# Mutations in a minibinder against MraZ

The target was the bacterial transcriptional regulator MraZ.

Target sequence: MADSGVFMFRGQYIHKISSTGRVSLPSRFRDILKEKYETATIIISLFDKCAVGYPLPEWKELESKISKLPQFKKDIVEFERYLIGSANECEIDTEGRIMIPSLLRRTMKIKESVVFVGMLSRFEIWSEREWGTNNKTSFSKFQKSRESINDI

Starting binder sequence: SNLTEPEMIELIMRKFYAFAAEKFKEAREENAAKGGSEDELAEALRDAQPAAFAYLVYLLQFLPN

All structures were computed rather than measured, as was every verdict on whether a mutation strengthened, weakened or maintained binding.

## Trial 1: Pro50 to Ser and Val57 to Glu

When Pro50 to Ser and Val57 to Glu were introduced into the starting binder, the predicted complex was far weaker. Both sites lay in the binder's second helix, where Pro50 had rested against the target's Tyr82, and Val57 against its Phe47 and Leu62. The variant could not be placed reliably. Burying a charged glutamate among hydrophobic residues was a plausible cause, but the serine may also have contributed. Neither mutation was kept.

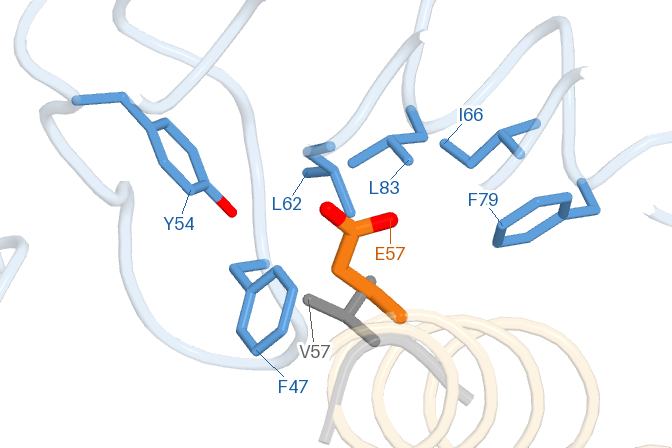
Val57 to Glu, laid onto the earlier design's pose near target Phe47, Leu62 and Phe79, with the old side chain gray, the new one orange and target residues blue. In every panel, a dashed line is a polar contact in that particular model; the description keeps to bonds found in a majority of the models.

## Trial 2: Glu5 to Asp

Against the starting design, still the best so far, Glu5 to Asp gave about equivalent predicted binding. Glu5, early in the binder's first helix, had formed a salt bridge with the target's Lys68. The shorter aspartate kept the charge but found no lasting partner, which suggested that the bridge contributed little. Glu5 stayed.

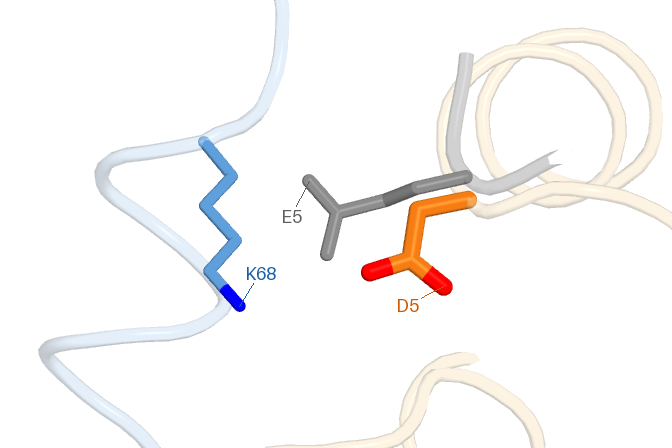
Glu5 to Asp, shown with target Lys68.

## Trial 3: Ile9 to Met and Ala51 to Ser

After Ile9 to Met and Ala51 to Ser, modelled binding moved upward from the best design so far. In the binder's first helix, Ile9 had touched the target's Lys68, and the longer, flexible methionine reached Leu69 as well. In the second helix, Ala51 had only grazed the target's Asp48, whereas the serine hydroxyl formed a hydrogen bond with it.

Other contacts shifted too. The binder's Met13 left target Leu69 and Phe72 for Ile76, and its Phe16 also lost Phe72. Binder Tyr17 gained target Asp75, and binder Val57 gained target Phe79. The improvement could not be assigned to either mutation alone, and both were carried forward.

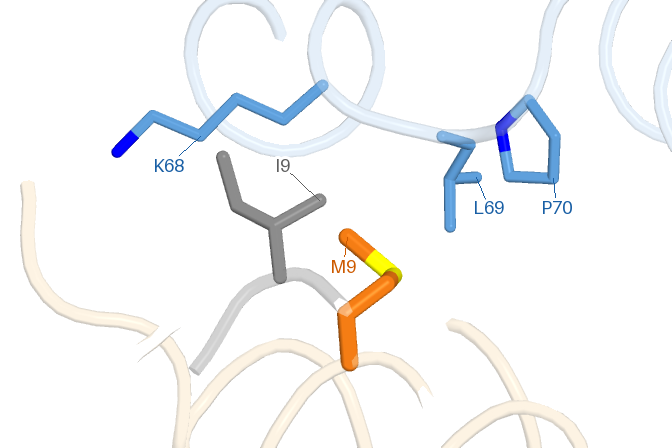
Ile9 to Met, shown with target Lys68, Leu69 and Pro70.

## Trial 4: Tyr17 to Arg

In the model, Tyr17 to Arg made the binder stickier toward the target than the best design so far. The tyrosine, in the first helix, had lain against the target's Asp75 without offering an opposite charge. Arginine formed a salt bridge there, the likely source of the gain, and the binder's neighboring Phe16 also came into contact with Asp75. The hydrogen bond from binder Ser51 to target Asp48 disappeared, so it was apparently dispensable. Arg17 was carried forward with Met9 and Ser51.

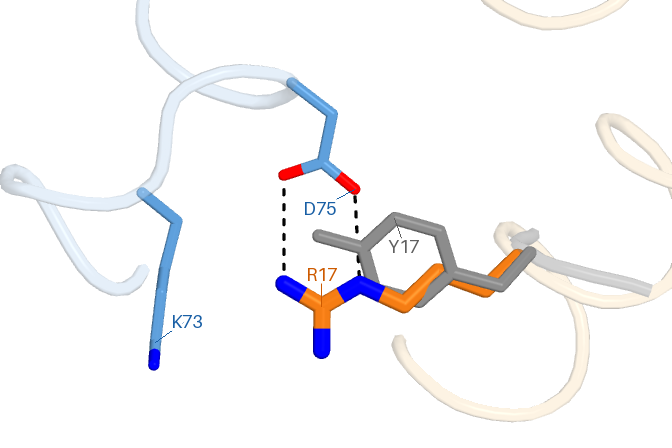
Tyr17 to Arg, shown with target Lys73 and Asp75.

## Trial 5: Leu11 to Phe

Once Leu11 to Phe was introduced, the binder was predicted to hold neither more nor less tightly than the best design so far. Neither side chain at this first-helix position touched the target consistently, so the larger ring presumably had little to offer. Leu11 stayed.

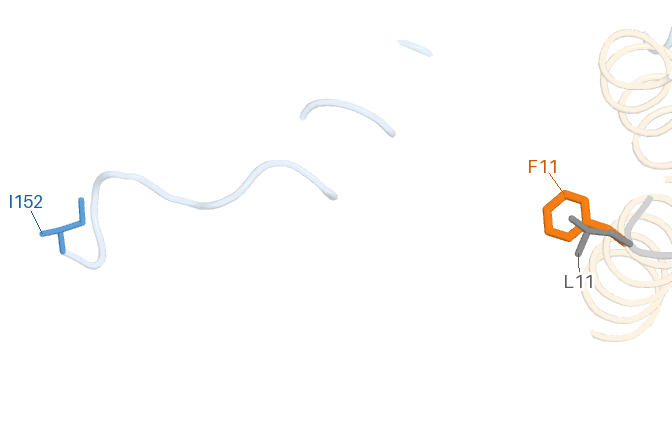
Leu11 to Phe, shown with target Ile152.

## Trial 6: Gln49 to Arg and Phe53 to Tyr

With Gln49 to Arg and Phe53 to Tyr, the computed complex was about as tight as that of the best design so far. Both sites were in the second helix. At position 49, a hydrogen bond to the target's Glu78 became a salt bridge, while Tyr53 kept the phenylalanine's contacts with target Glu78, Phe79 and Tyr82. The binder's Leu60 lost touch with target Phe79. Either both mutations mattered little or their effects cancelled, and neither was kept.

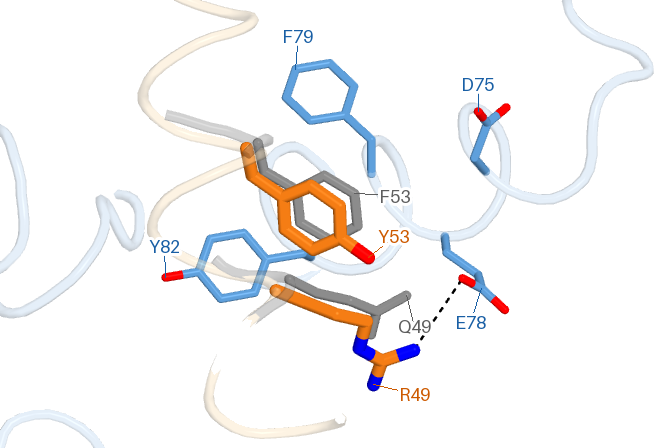
Gln49 to Arg and Phe53 to Tyr, shown with target Glu78, Phe79 and Tyr82.

## Trial 7: Leu11 to Ile and Leu56 to Pro

Compared with the best design so far, Leu11 to Ile with Leu56 to Pro gave much weaker predicted binding. Leu11 had made no regular contact, but Leu56, within the second helix, had leaned on the target's Phe79. No dependable binding arrangement emerged for the variant. Proline lacks the backbone amide hydrogen that a helix needs, making it the likelier cause, although it was not tested alone. Both mutations were dropped.

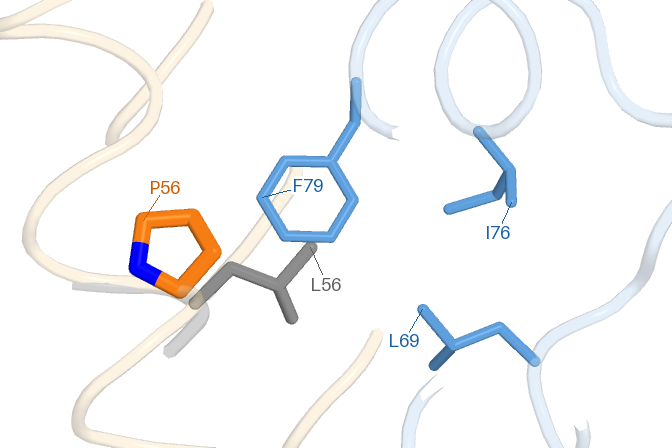
Leu56 to Pro, shown with target Leu69, Ile76 and Phe79.

## Trial 8: Ala54 to Ser and Leu56 to Ala

Following Ala54 to Ser and Leu56 to Ala, modelled binding fell far below that of the best design so far. Both second-helix positions kept their partners, with Ser54 against the target's Phe47 and Ala56 against its Phe79. The binder's Ser51 also regained its hydrogen bond to target Asp48. The contacts alone therefore did not explain the loss. Alanine may have buried too little hydrophobic surface, or the serine hydroxyl may have been poorly suited to an aromatic neighbor. Neither mutation was kept.

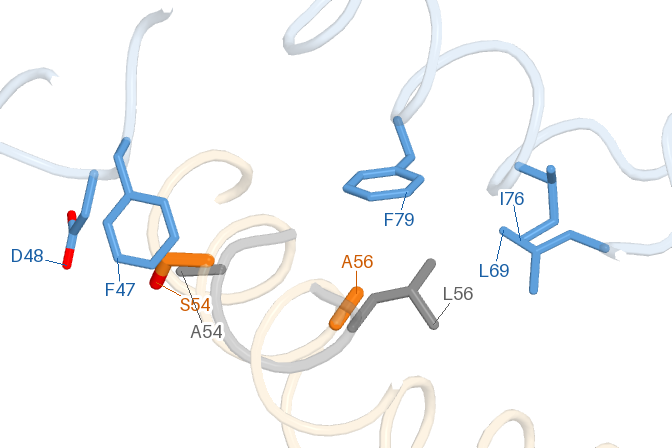
Ala54 to Ser and Leu56 to Ala, shown with target Phe47, Asp48 and Phe79.

## Trial 9: Phe53 to Thr

By prediction, Phe53 to Thr left the binder far less sticky than the best design so far. The second-helix phenylalanine had spanned the target's Glu78, Phe79 and Tyr82. Threonine kept Phe79 and Tyr82 and touched Leu83, but lost Glu78. Binder Gln49 also lost its hydrogen bond to target Glu78, and binder Leu60 its contact with target Phe79.

Since tyrosine had been tolerated here alongside Arg49, the site seemed to need a large aromatic side chain. Threonine is small, polar and less suited to helices. Phe53 stayed.

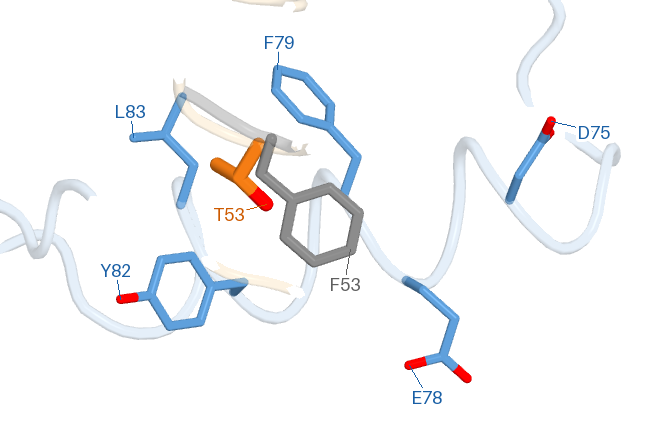
Phe53 to Thr, shown with target Glu78, Phe79, Tyr82 and Leu83.

## Trial 10: Arg17 to Phe

Once Arg17 to Phe was introduced, the design became a weaker predicted binder than the best so far. The first-helix salt bridge to the target's Asp75 gave way to a ring lying against its Lys73 and Asp75. New contacts from binder Ser51 to target Asp48 and from binder Leu60 to target Leu62 did not compensate. Arginine had now outperformed both tyrosine and phenylalanine, suggesting that positive charge mattered more here than aromatic surface. Arg17 stayed.

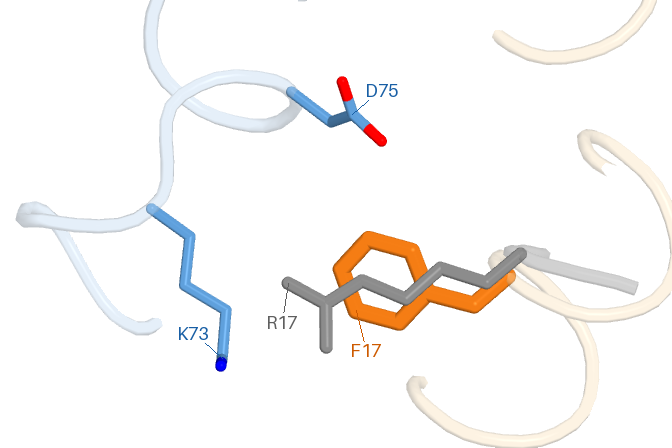
Arg17 to Phe, shown with target Lys73 and Asp75.

## Trial 11: Tyr58 to Leu

When Tyr58 to Leu was introduced, the predicted complex was essentially as tight as that of the best design so far. The tyrosine, in the second helix, had no persistent target partner, whereas leucine reached the target's Phe47. That ring was already met by the binder's Ala54 and Val57, so further coverage may have added little. Tyr58 stayed.

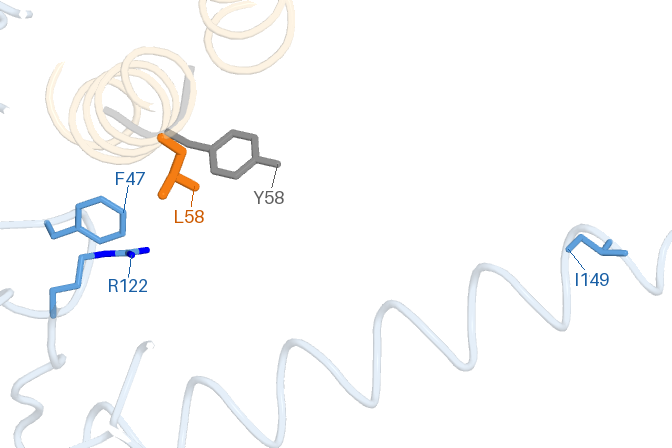
Tyr58 to Leu, shown with target Phe47, Arg122 and Ile149.

## Trial 12: Leu63 to Tyr

Set against the best design so far, Leu63 to Tyr was roughly equivalent in computed binding. In the binder's terminal loop, both residues lay against the target's Lys65 and made a backbone hydrogen bond to it. Tyrosine also reached the target's Lys68, but that lysine lost its salt bridge with binder Glu5 and its hydrogen bond with the backbone of binder Pro64. The gain and losses may have balanced. Leu63 stayed.

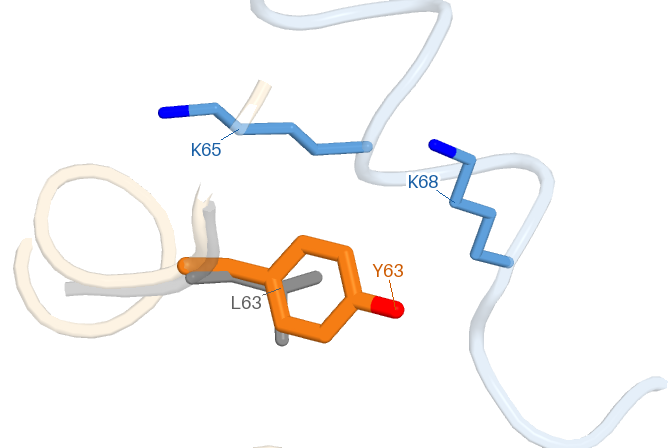
Leu63 to Tyr, shown with target Lys65 and Lys68.

## Trial 13: Phe62 to Tyr

After Phe62 to Tyr, modelled binding moved neither up nor down appreciably from the best design so far. The phenylalanine, at the end of the second helix, had not engaged the target steadily. Tyrosine touched the target's Ile149, near its C terminus, but this contact outside the main site apparently offered little. Phe62 stayed.

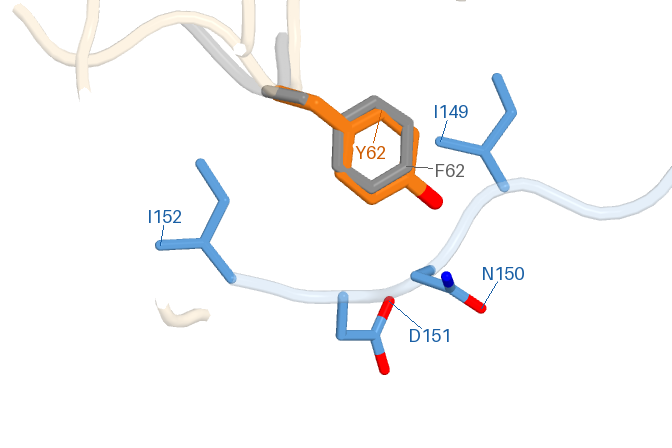
Phe62 to Tyr, shown with target Ile149, Asn150, Asp151 and Ile152.

## Trial 14: Lys15 to Leu

In the model, Lys15 to Leu made the binder about as sticky as the best design so far. Neither residue at this first-helix position held a contact with the target, which probably explained the tolerance. The binder's Lys23 came near the target's Lys141, a pairing of like charges that carried no evident net penalty. Lys15 stayed.

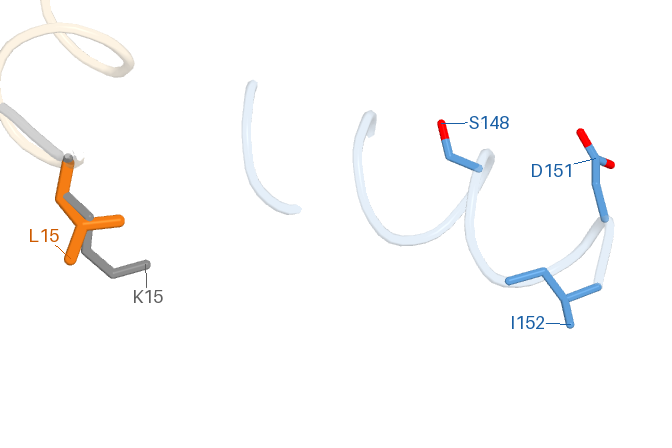
Lys15 to Leu, shown with target Ser148, Asp151 and Ile152.

## Trial 15: Phe16 to Asp and Ala54 to Ser

Once Phe16 to Asp and Ala54 to Ser were introduced, the design became a far weaker predicted binder than the best so far. Phe16, in the first helix, had sat against the target's Asp75, and Ala54, in the second, against its Phe47. The variant's position on the target was uncertain. Aspartate could have repelled Asp75, but Ser54 had also appeared in the much weaker variant of trial 8 and was never tested alone. Neither mutation could be singled out, and both were dropped.

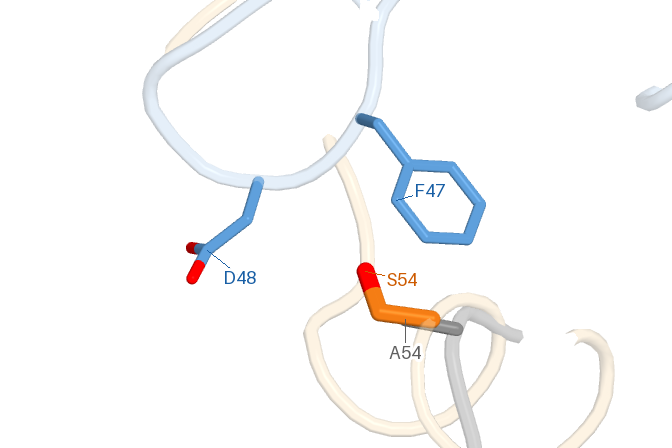
Ala54 to Ser, shown with target Phe47 and Asp48.

## Trial 16: Leu60 to Ile

With Leu60 to Ile, the computed complex was little different in strength from that of the best design so far. Late in the second helix, isoleucine kept the leucine's contacts with target Ile66 and Leu69 but exchanged Phe79 for Leu62. The backbone of binder Gln61 gained a hydrogen bond to target Lys65, while binder Leu63 lost its packing against that lysine. Either hydrophobic shape seemed to fit. Leu60 stayed.

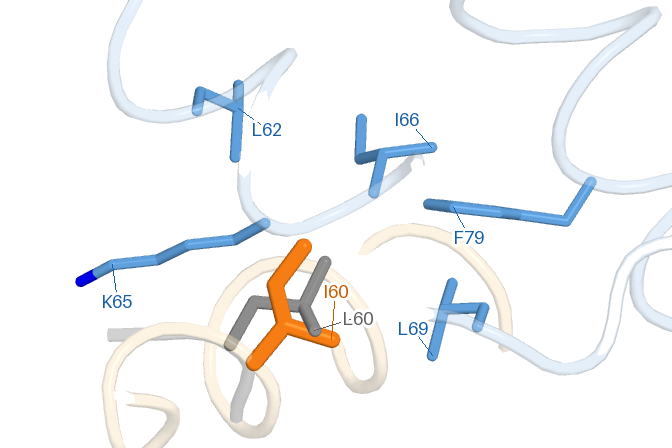
Leu60 to Ile, shown with target Leu62, Ile66, Leu69 and Phe79.

## The final design

The best design overall came from trial 4 and carried Ile9 to Met, Ala51 to Ser and Tyr17 to Arg. Its interface was modelled with confidence, and its predicted binding was far stronger than that of the starting design.

Final binder sequence: SNLTEPEMMELIMRKFRAFAAEKFKEAREENAAKGGSEDELAEALRDAQPSAFAYLVYLLQFLPN

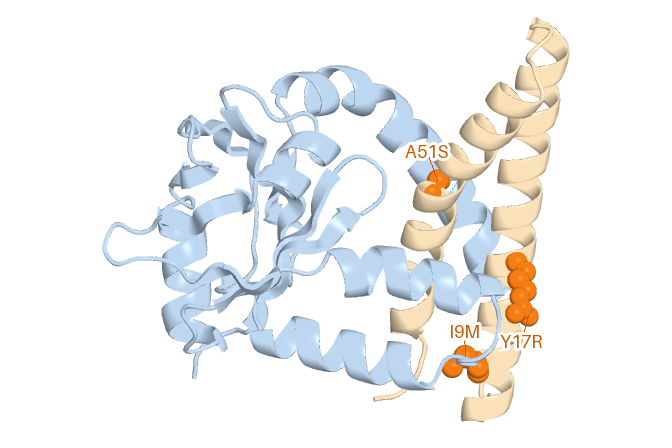
The final complex, with the target pale blue, the binder pale orange and the side chains that differ from the start as orange spheres.

## What the predictions favored against MraZ

The predictions favored a hydrophobic face on the binder's second helix, covering the target's Phe47, Leu62, Ile66, Leu69, Phe79, Tyr82 and Leu83. Binder position 53 appeared to need an aromatic ring, and position 60 accepted leucine or isoleucine. Pro50, Ala54, Leu56 and Val57 completed this face and seemed best retained, although they were only mutated in paired trials.

On the binder's first helix, the clearest preference was for arginine at position 17, opposite the target's Asp75. Met9, reaching target Lys68 and Leu69, was favored together with Ser51. The binder's Glu5 salt bridge seemed optional, and extra contacts from positions 58, 62 and 63 brought no clear gain.

The predictions argued against a small polar residue at binder position 53 and an uncharged ring at position 17. More tentatively, they disfavored adding charge, polarity or proline within the hydrophobic face, shrinking Leu56, and placing an acidic residue beside the target's Asp75.